Mutating a minibinder against an Arthrobacter EthD family reductase

The target is an EthD family reductase from Arthrobacter: MYKLIFVTKRKAGLSQEEYFQHYAEVHFPLATAIPGLISYNQMPIVHGAWYGSDSFPDYDAVSEYTFESKEAADLAYASPEGIALNEDTGEFIDWDTVLTIPVEVNQSHTAAKHWVKNRVHQE

The starting minibinder is: SKNLSKEERIYLYARLFKELSDATNAAEYKLSMEALIEIGKYMPVDKARYILRNMVAAPEDPKDKALVKKLAKEALEEIKREHAKQ

Predicted complex (target, then binder):
Amino acid sequence: MYKLIFVTKRKAGLSQEEYFQHYAEVHFPLATAIPGLISYNQMPIVHGAWYGSDSFPDYDAVSEYTFESKEAADLAYASPEGIALNEDTGEFIDWDTVLTIPVEVNQSHTAAKHWVKNRVHQE
Amino acid sequence: SKNLSKEERIYLYARLFKELSDATNAAEYKLSMEALIEIGKYMPVDKARYILRNMVAAPEDPKDKALVKKLAKEALEEIKREHAKQ
């Protein structure tokens, strides 16, 4: 599994309210339309909430995209849907501050309640 | 023209991203930068800067990283010059 993680800051002139409204109402449908996407999460940053620490005080959100492979992600972003998503990013996100973190998934665990449900459906 | 059709953008971006993904040596890094300069006049400068920043991060070898950093600065200045003519 291959993931793209983006740490994003709202564009100058937007309020947090305007940013999260666009994120949820415009960006989310565009993101879920890209080919080969396995999962997608929009995650507002919760400032100062864990051990009193805030590593990203000037940032608004984290996005997580999951694909089968780097090749699948590359194809998705080269697609018409991926290009539309990327063009929409410039409408509400500050390009100059985006942090882009590609990762591999070595191990994954889901709580036993969810694991049992998923296994029954797959079998 | 100074605006690309949707189909032209799809083609150029797909080609650009594949070249960037595949580059592994000094000659390929230079070719990728030349391609980005040509396409970069059709995108916002801050988006072009974002792409260049990611290209600088990609090489693992310190010599290649230094080369790509130099090439990216030059490419960004050329892209800015092309935008100023518009």

Every structure and binding outcome here is a computed prediction, and none has been measured.

The first design mutates Tyr13 to Phe in the binder's first helix, and the predicted result is a large loss of affinity. Tyr13 rests against the target's Ile83. Phe keeps the ring and drops only the hydroxyl, yet no reliable complex is modelled, which that contact does not explain. The starting sequence remains the working design.

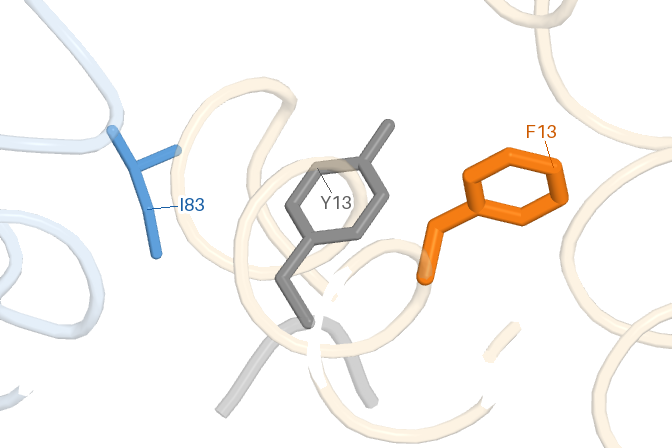
Tyr13 to Phe is overlaid on the earlier pose beside target Ile83, with the old side chain gray, the new one orange and the target blue. Each close-up shows one of several predicted models, with close polar atoms joined by dashes; the text follows the consensus of the predictions, so the two can differ.

Ser21 to Leu, further along helix 1, is expected to leave the complex about as stable as before. Serine hydrogen bonds to the target's Lys70 and Asp74, whereas leucine only leans against Asp74. The packing may offset the lost bonds, or those bonds may contribute little. The mutation is not kept.

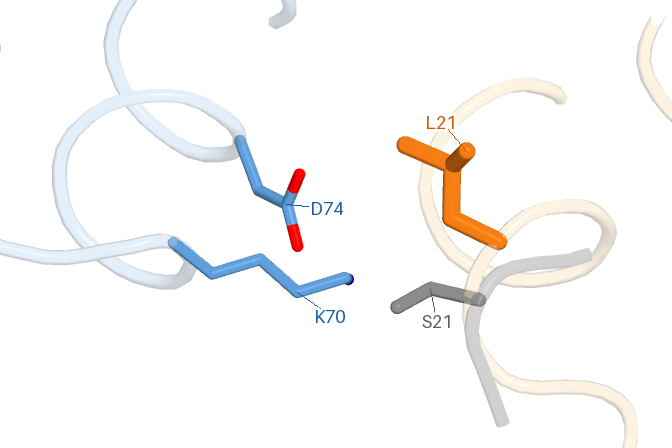
Ser21 to Leu is shown with target Lys70 and Asp74.

With Tyr50 to Gly in helix 3, the binder is predicted to bind far worse. Tyr50 lays its ring against the target's Trp95 and Val98 and hydrogen bonds to Thr100. Glycine offers none of this and tends to destabilize helices, which may be why the variant has no convincing placement.

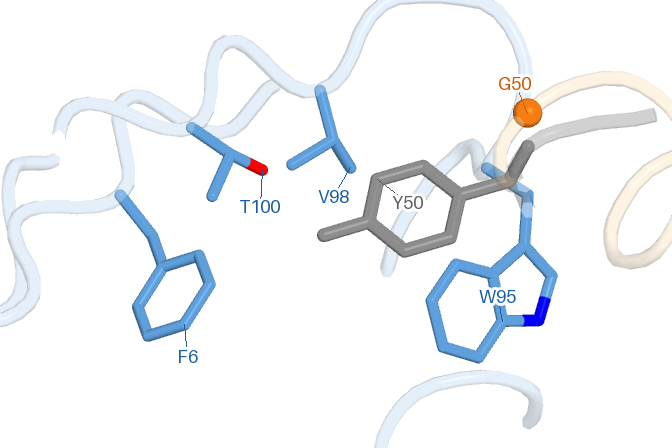
Tyr50 to Gly is overlaid on the earlier pose among target Phe6, Trp95, Val98 and Thr100.

After Ile10 to Phe, Tyr13 to Trp and Arg53 to Lys, modelled binding is much looser, with no dependable pose. Ile10 and Tyr13 both meet the target's Ile83, with Ile10 also reaching its Pro80, while Arg53 hydrogen bonds to the target backbone at Asp96 and Val98. Larger rings may crowd the first patch, and lysine may not bridge the second as arginine does.

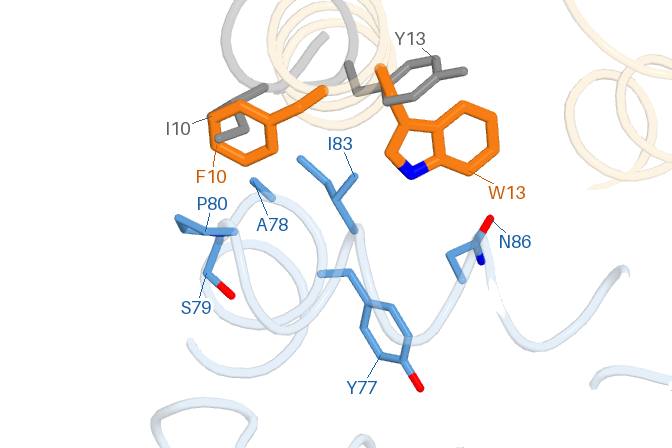
Ile10 to Phe and Tyr13 to Trp appear near target Ala78, Pro80 and Ile83.

Introducing Ala14 to Trp, Arg49 to Asn and Tyr50 to Thr sharply lowers predicted binding and leaves the docking uncertain. Ala14 only grazes the target's Ala78, and tryptophan may not fit there. Asparagine cannot reproduce the Arg49 salt bridge to target Asp96, and threonine lacks the broad ring of Tyr50. Any of these could be responsible.

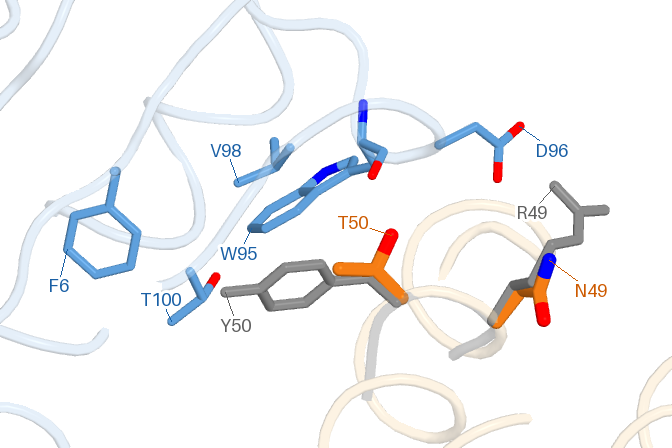
Tyr50 to Thr and Arg49 to Asn are overlaid on the earlier pose by target Trp95, Asp96, Val98 and Thr100.

In the design with Asp46 to Val and Arg53 to Met, computed recognition of the target is much poorer, and no clear binding mode emerges. Asp46 lies against the target's Trp95. Branched valine may suit this helical site badly, while the methionine side chain cannot donate the hydrogen bonds that Arg53 gives to the target backbone.

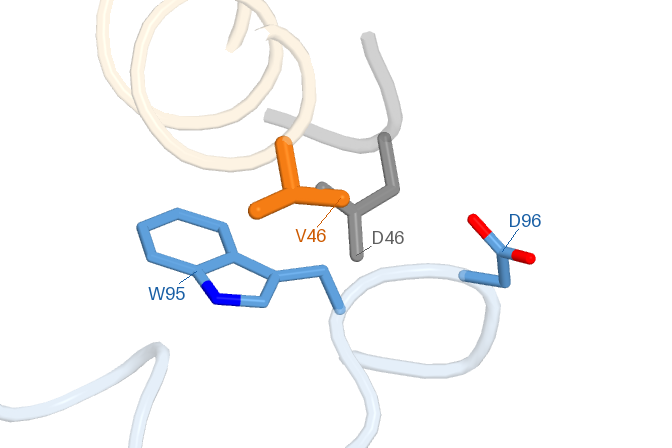
Asp46 to Val is shown with target Trp95 and Asp96.

Lys47 to Tyr, in helix 3, is predicted to enhance affinity greatly. Lysine hydrogen bonds to the target's Asn86 and touches its Trp95. Tyrosine keeps both interactions and also packs against Asn86, suggesting that it fills this space better, although removing the positive charge may also help. The binder's Ser21 loses its hydrogen bond to target Asp74, but this becomes the working design.

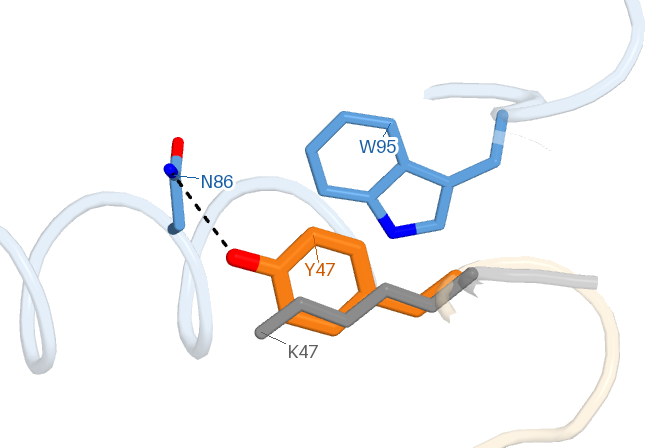
Lys47 to Tyr is shown with target Asn86 and Trp95.

Arg9 to His together with Arg53 to Met is expected to weaken the complex severely. Arg9 forms a salt bridge with the target's Glu87, which the shorter, mostly neutral histidine is unlikely to maintain. Methionine again gives up the Arg53 bonds to the target backbone, now at Trp95, Asp96 and Val98. The variant cannot be placed with confidence.

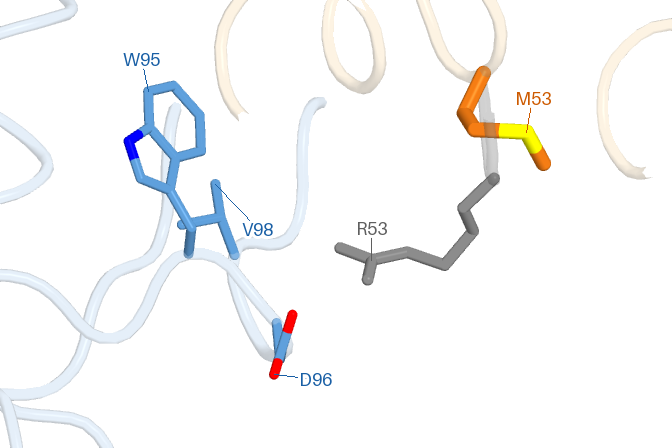
Arg53 to Met is shown with target Trp95, Asp96 and Val98.

With Ala14 to Met, Phe17 to Thr and Tyr47 to Leu in place, modelled binding is far worse. Met14 reaches the target's Leu75 and Ala78, but Thr17 meets target Asp74 where Phe17 covered Ala78 and Ile83. Leu47 retains the packing of tyrosine without its hydrogen bond. The binder shifts and, despite fresh contacts from its Lys6 and Tyr13, loses the Arg9 salt bridge, apparently a poor exchange.

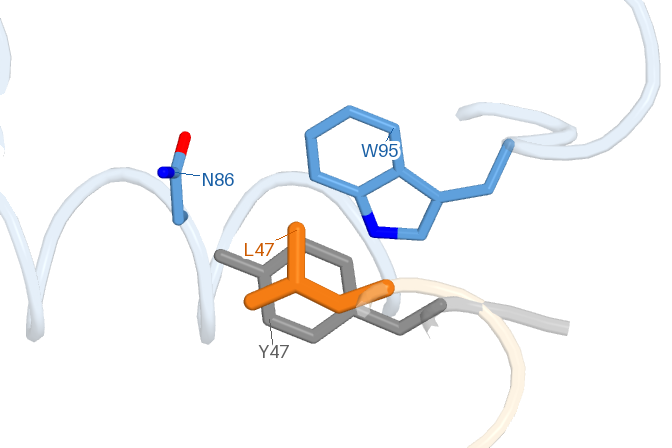
Tyr47 to Leu is shown with target Asn86 and Trp95.

After Tyr13 to His, Tyr50 to Met and Arg53 to Lys, the binder is expected to hold much more loosely, and its position is unresolved. Histidine brings a more polar ring to the target's Ile83. Methionine offers neither an aromatic face for target Trp95 nor a hydroxyl for Thr100, and lysine lacks arginine's forked donor group. Their separate costs are unknown.

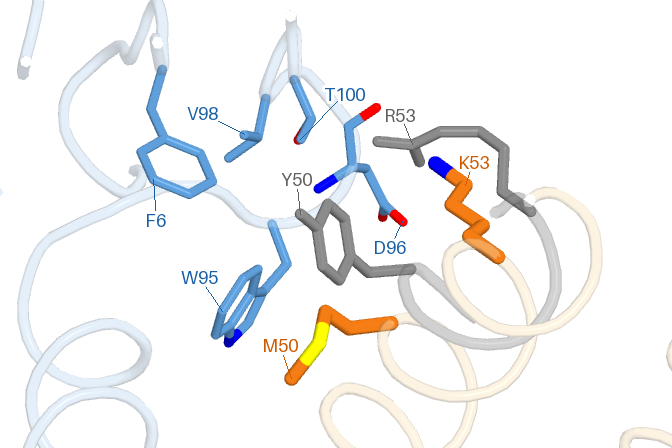
Tyr50 to Met and Arg53 to Lys are overlaid on the earlier pose by target Trp95, Asp96, Val98 and Thr100.

Introducing Phe17 to Met and Ser21 to Leu lowers computed binding steeply, leaving no trustworthy pose. Phe17 covers the target's Ala78 and Ile83, and Ser21 now rests on its Asp74. Leu21 is tolerated in the starting sequence, so suspicion falls on the lost ring, though the background here differs.

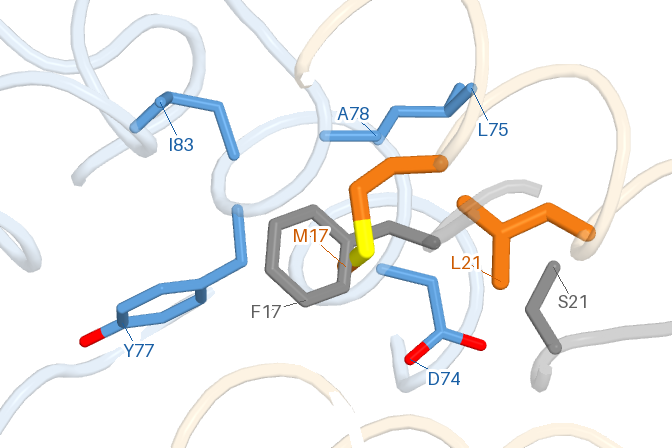
Phe17 to Met and Ser21 to Leu appear near target Asp74, Ala78 and Ile83.

In the design with Ile10 to Met and Tyr13 to Phe, predicted recognition is much poorer. Met10 keeps contact with the target's Pro80 and adds Ile83, Phe13 still meets that isoleucine, and the binder's Ser21 comes away from target Asp74. These modest changes do not account for so large a drop.

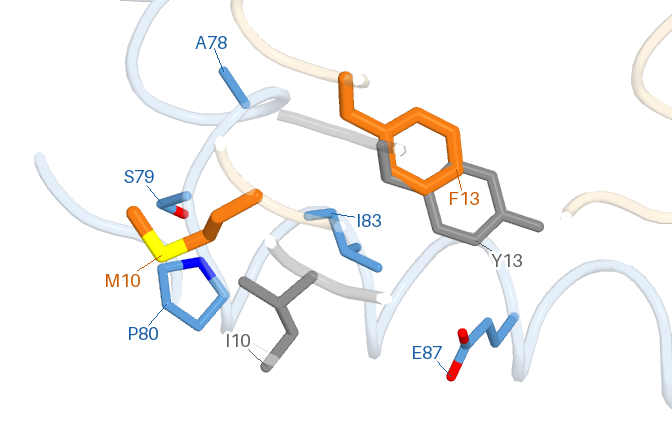
Ile10 to Met and Tyr13 to Phe appear near target Pro80, Ile83 and Glu87.

The combination of Tyr13 to Met, Thr24 to Leu and Tyr47 to Gln enhances predicted affinity and becomes the working design. Met13 takes over the contact with the target's Ile83, so a ring is not essential there. Gln47 stays on target Trp95 but lets go of Asn86, and binder position 24 has no lasting contact before or after. Elsewhere, the binder's Lys18 settles on target Leu75, and its Asn25 hydrogen bonds to target Lys70. Helix 1 may be better seated, but no single mutation can be credited.

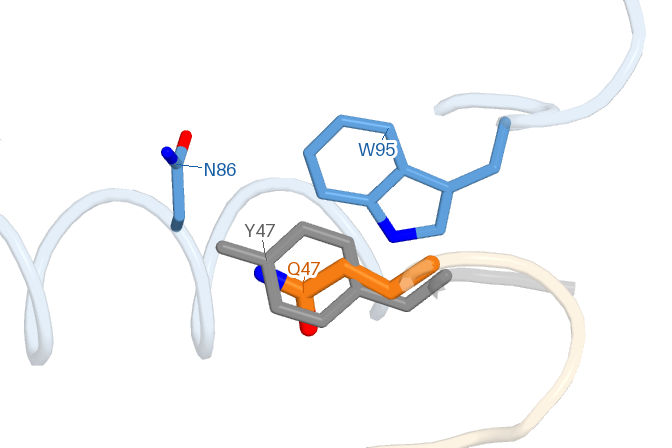
Tyr47 to Gln is shown with target Asn86 and Trp95.

Phe17 to Met on its own is expected to weaken the complex greatly. Phenylalanine spans the target's Ala78 and Ile83, while methionine reaches only Ala78. Reduced cover of this nonpolar patch may matter in this background.

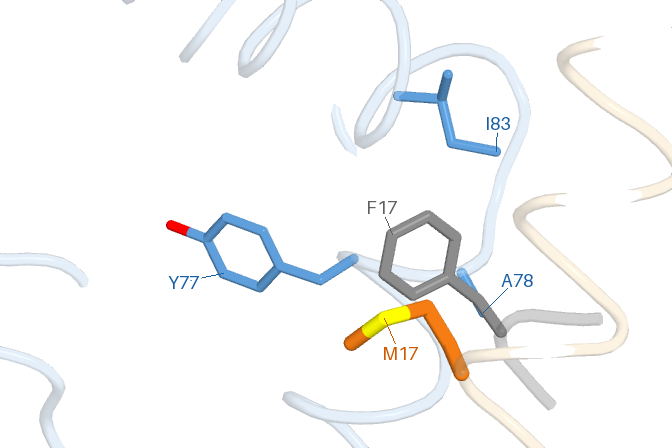
Phe17 to Met is shown with target Tyr77, Ala78 and Ile83.

With Arg81 to Lys in helix 4, the binder is predicted to bind about the same. Neither side chain steadily engages the target, and the charge is conserved. The binder's Tyr11 picks up a contact with target Pro80 without evident benefit, and the working design retains Arg81.

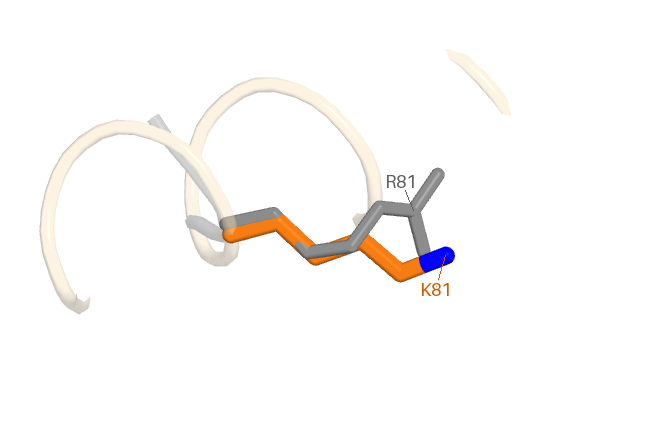
Arg81 to Lys is shown with no target residue near enough to draw.

After Asp46 to Ala and Gln47 to His, modelled binding is far looser. Both positions stay against the target's Trp95, and His47 also reaches its Asn86. However, the binder's Asn25 loses its hydrogen bond to target Lys70, and its Arg53 no longer bonds to the Trp95 backbone. Those losses may outweigh the added packing.

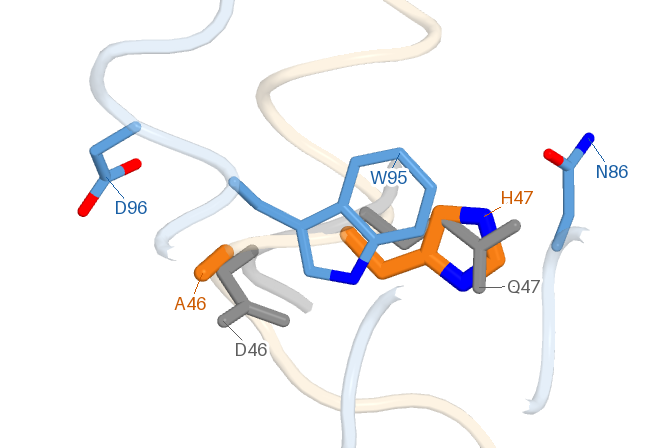
Gln47 to His and Asp46 to Ala appear near target Asn86, Trp95 and Asp96.

Introducing Phe17 to Met and Asn54 to Gln raises predicted binding, and both mutations enter the working design. Met17 again touches the target's Ala78 but not Ile83. Since Met17 alone does badly in the same background, the difference points to Gln54 in helix 3. Yet glutamine, like asparagine, merely brushes target Thr100, so the contacts leave the rescue unexplained.

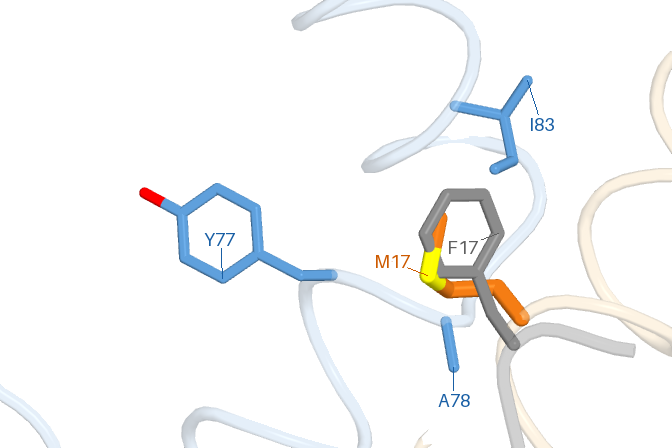
Phe17 to Met is shown beside target Tyr77, Ala78 and Ile83.

In the design with Asp46 to Ser, Gln47 to Glu and Ala66 to Glu, computed recognition is much poorer, with no credible complex. Asp46 and Gln47 both rest on the target's Trp95, where serine may offer too little surface and glutamate an unwelcome charge. Ala66, in helix 4, has no persistent target contact.

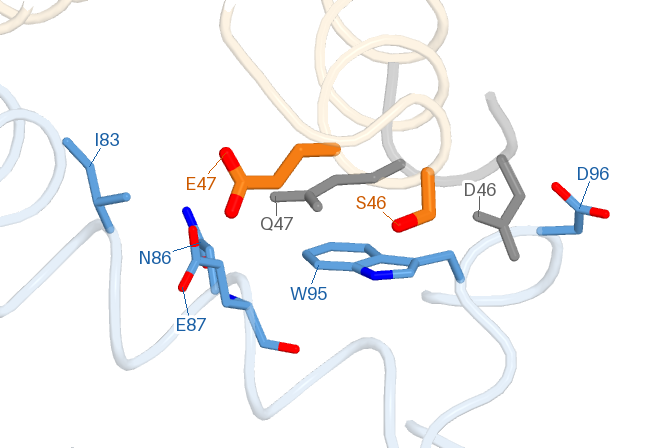
Gln47 to Glu and Asp46 to Ser appear near target Asn86, Glu87, Trp95 and Asp96.

Ile10 to Leu with Tyr50 to Phe greatly reduces predicted affinity and leaves the binder's placement in doubt. Leucine may fit the target's Pro80 and Ile83 less well than isoleucine, and phenylalanine lacks the hydroxyl that bonds to target Thr100. Either could be the cause.

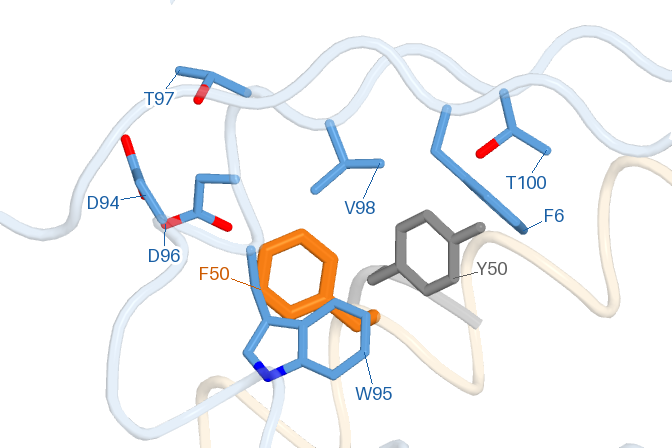
Tyr50 to Phe is overlaid on the earlier pose among target Phe6, Trp95, Val98 and Thr100.

The best design carries Tyr13 to Met, Phe17 to Met, Thr24 to Leu, Lys47 to Gln and Asn54 to Gln. It has a confidently modelled interface and is predicted to bind far better than the start. Its sequence is: SKNLSKEERIYLMARLMKELSDALNAAEYKLSMEALIEIGKYMPVDQARYILRQMVAAPEDPKDKALVKKLAKEALEEIKREHAKQ

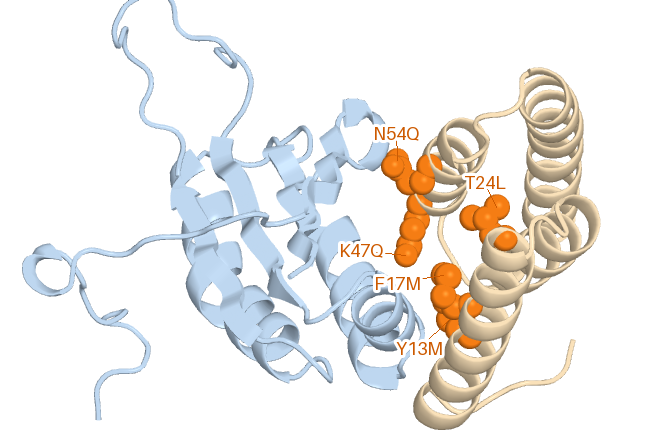
The final complex is shown with the target pale blue, the binder pale orange and side chains that differ from the start as orange spheres.

The predictions favor a binder that grips this target with two helices. On helix 3, they favor Tyr50, with a ring for target Trp95 and Val98 and a hydroxyl for Thr100, alongside Arg49 for target Asp96 and Arg53 for the nearby backbone. Target Trp95 also appears to suit Asp46 and a neutral, polar Tyr or Gln at binder position 47. On helix 1, they favor Arg9 opposite target Glu87, Asn25 by target Lys70 and Asp74, and nonpolar Ile10, Met13 and Ala14 over target Pro80 and Ile83. Binder position 17 covers target Ala78 with Phe, or with Met when Gln54 accompanies it.

The predictions argue against replacing Tyr50 or Arg53, changing Asp46, enlarging Ala14, or placing Phe at binder position 13 or Leu, His or Glu at 47. Most of these warnings come from combined mutations, so the individual costs remain uncertain.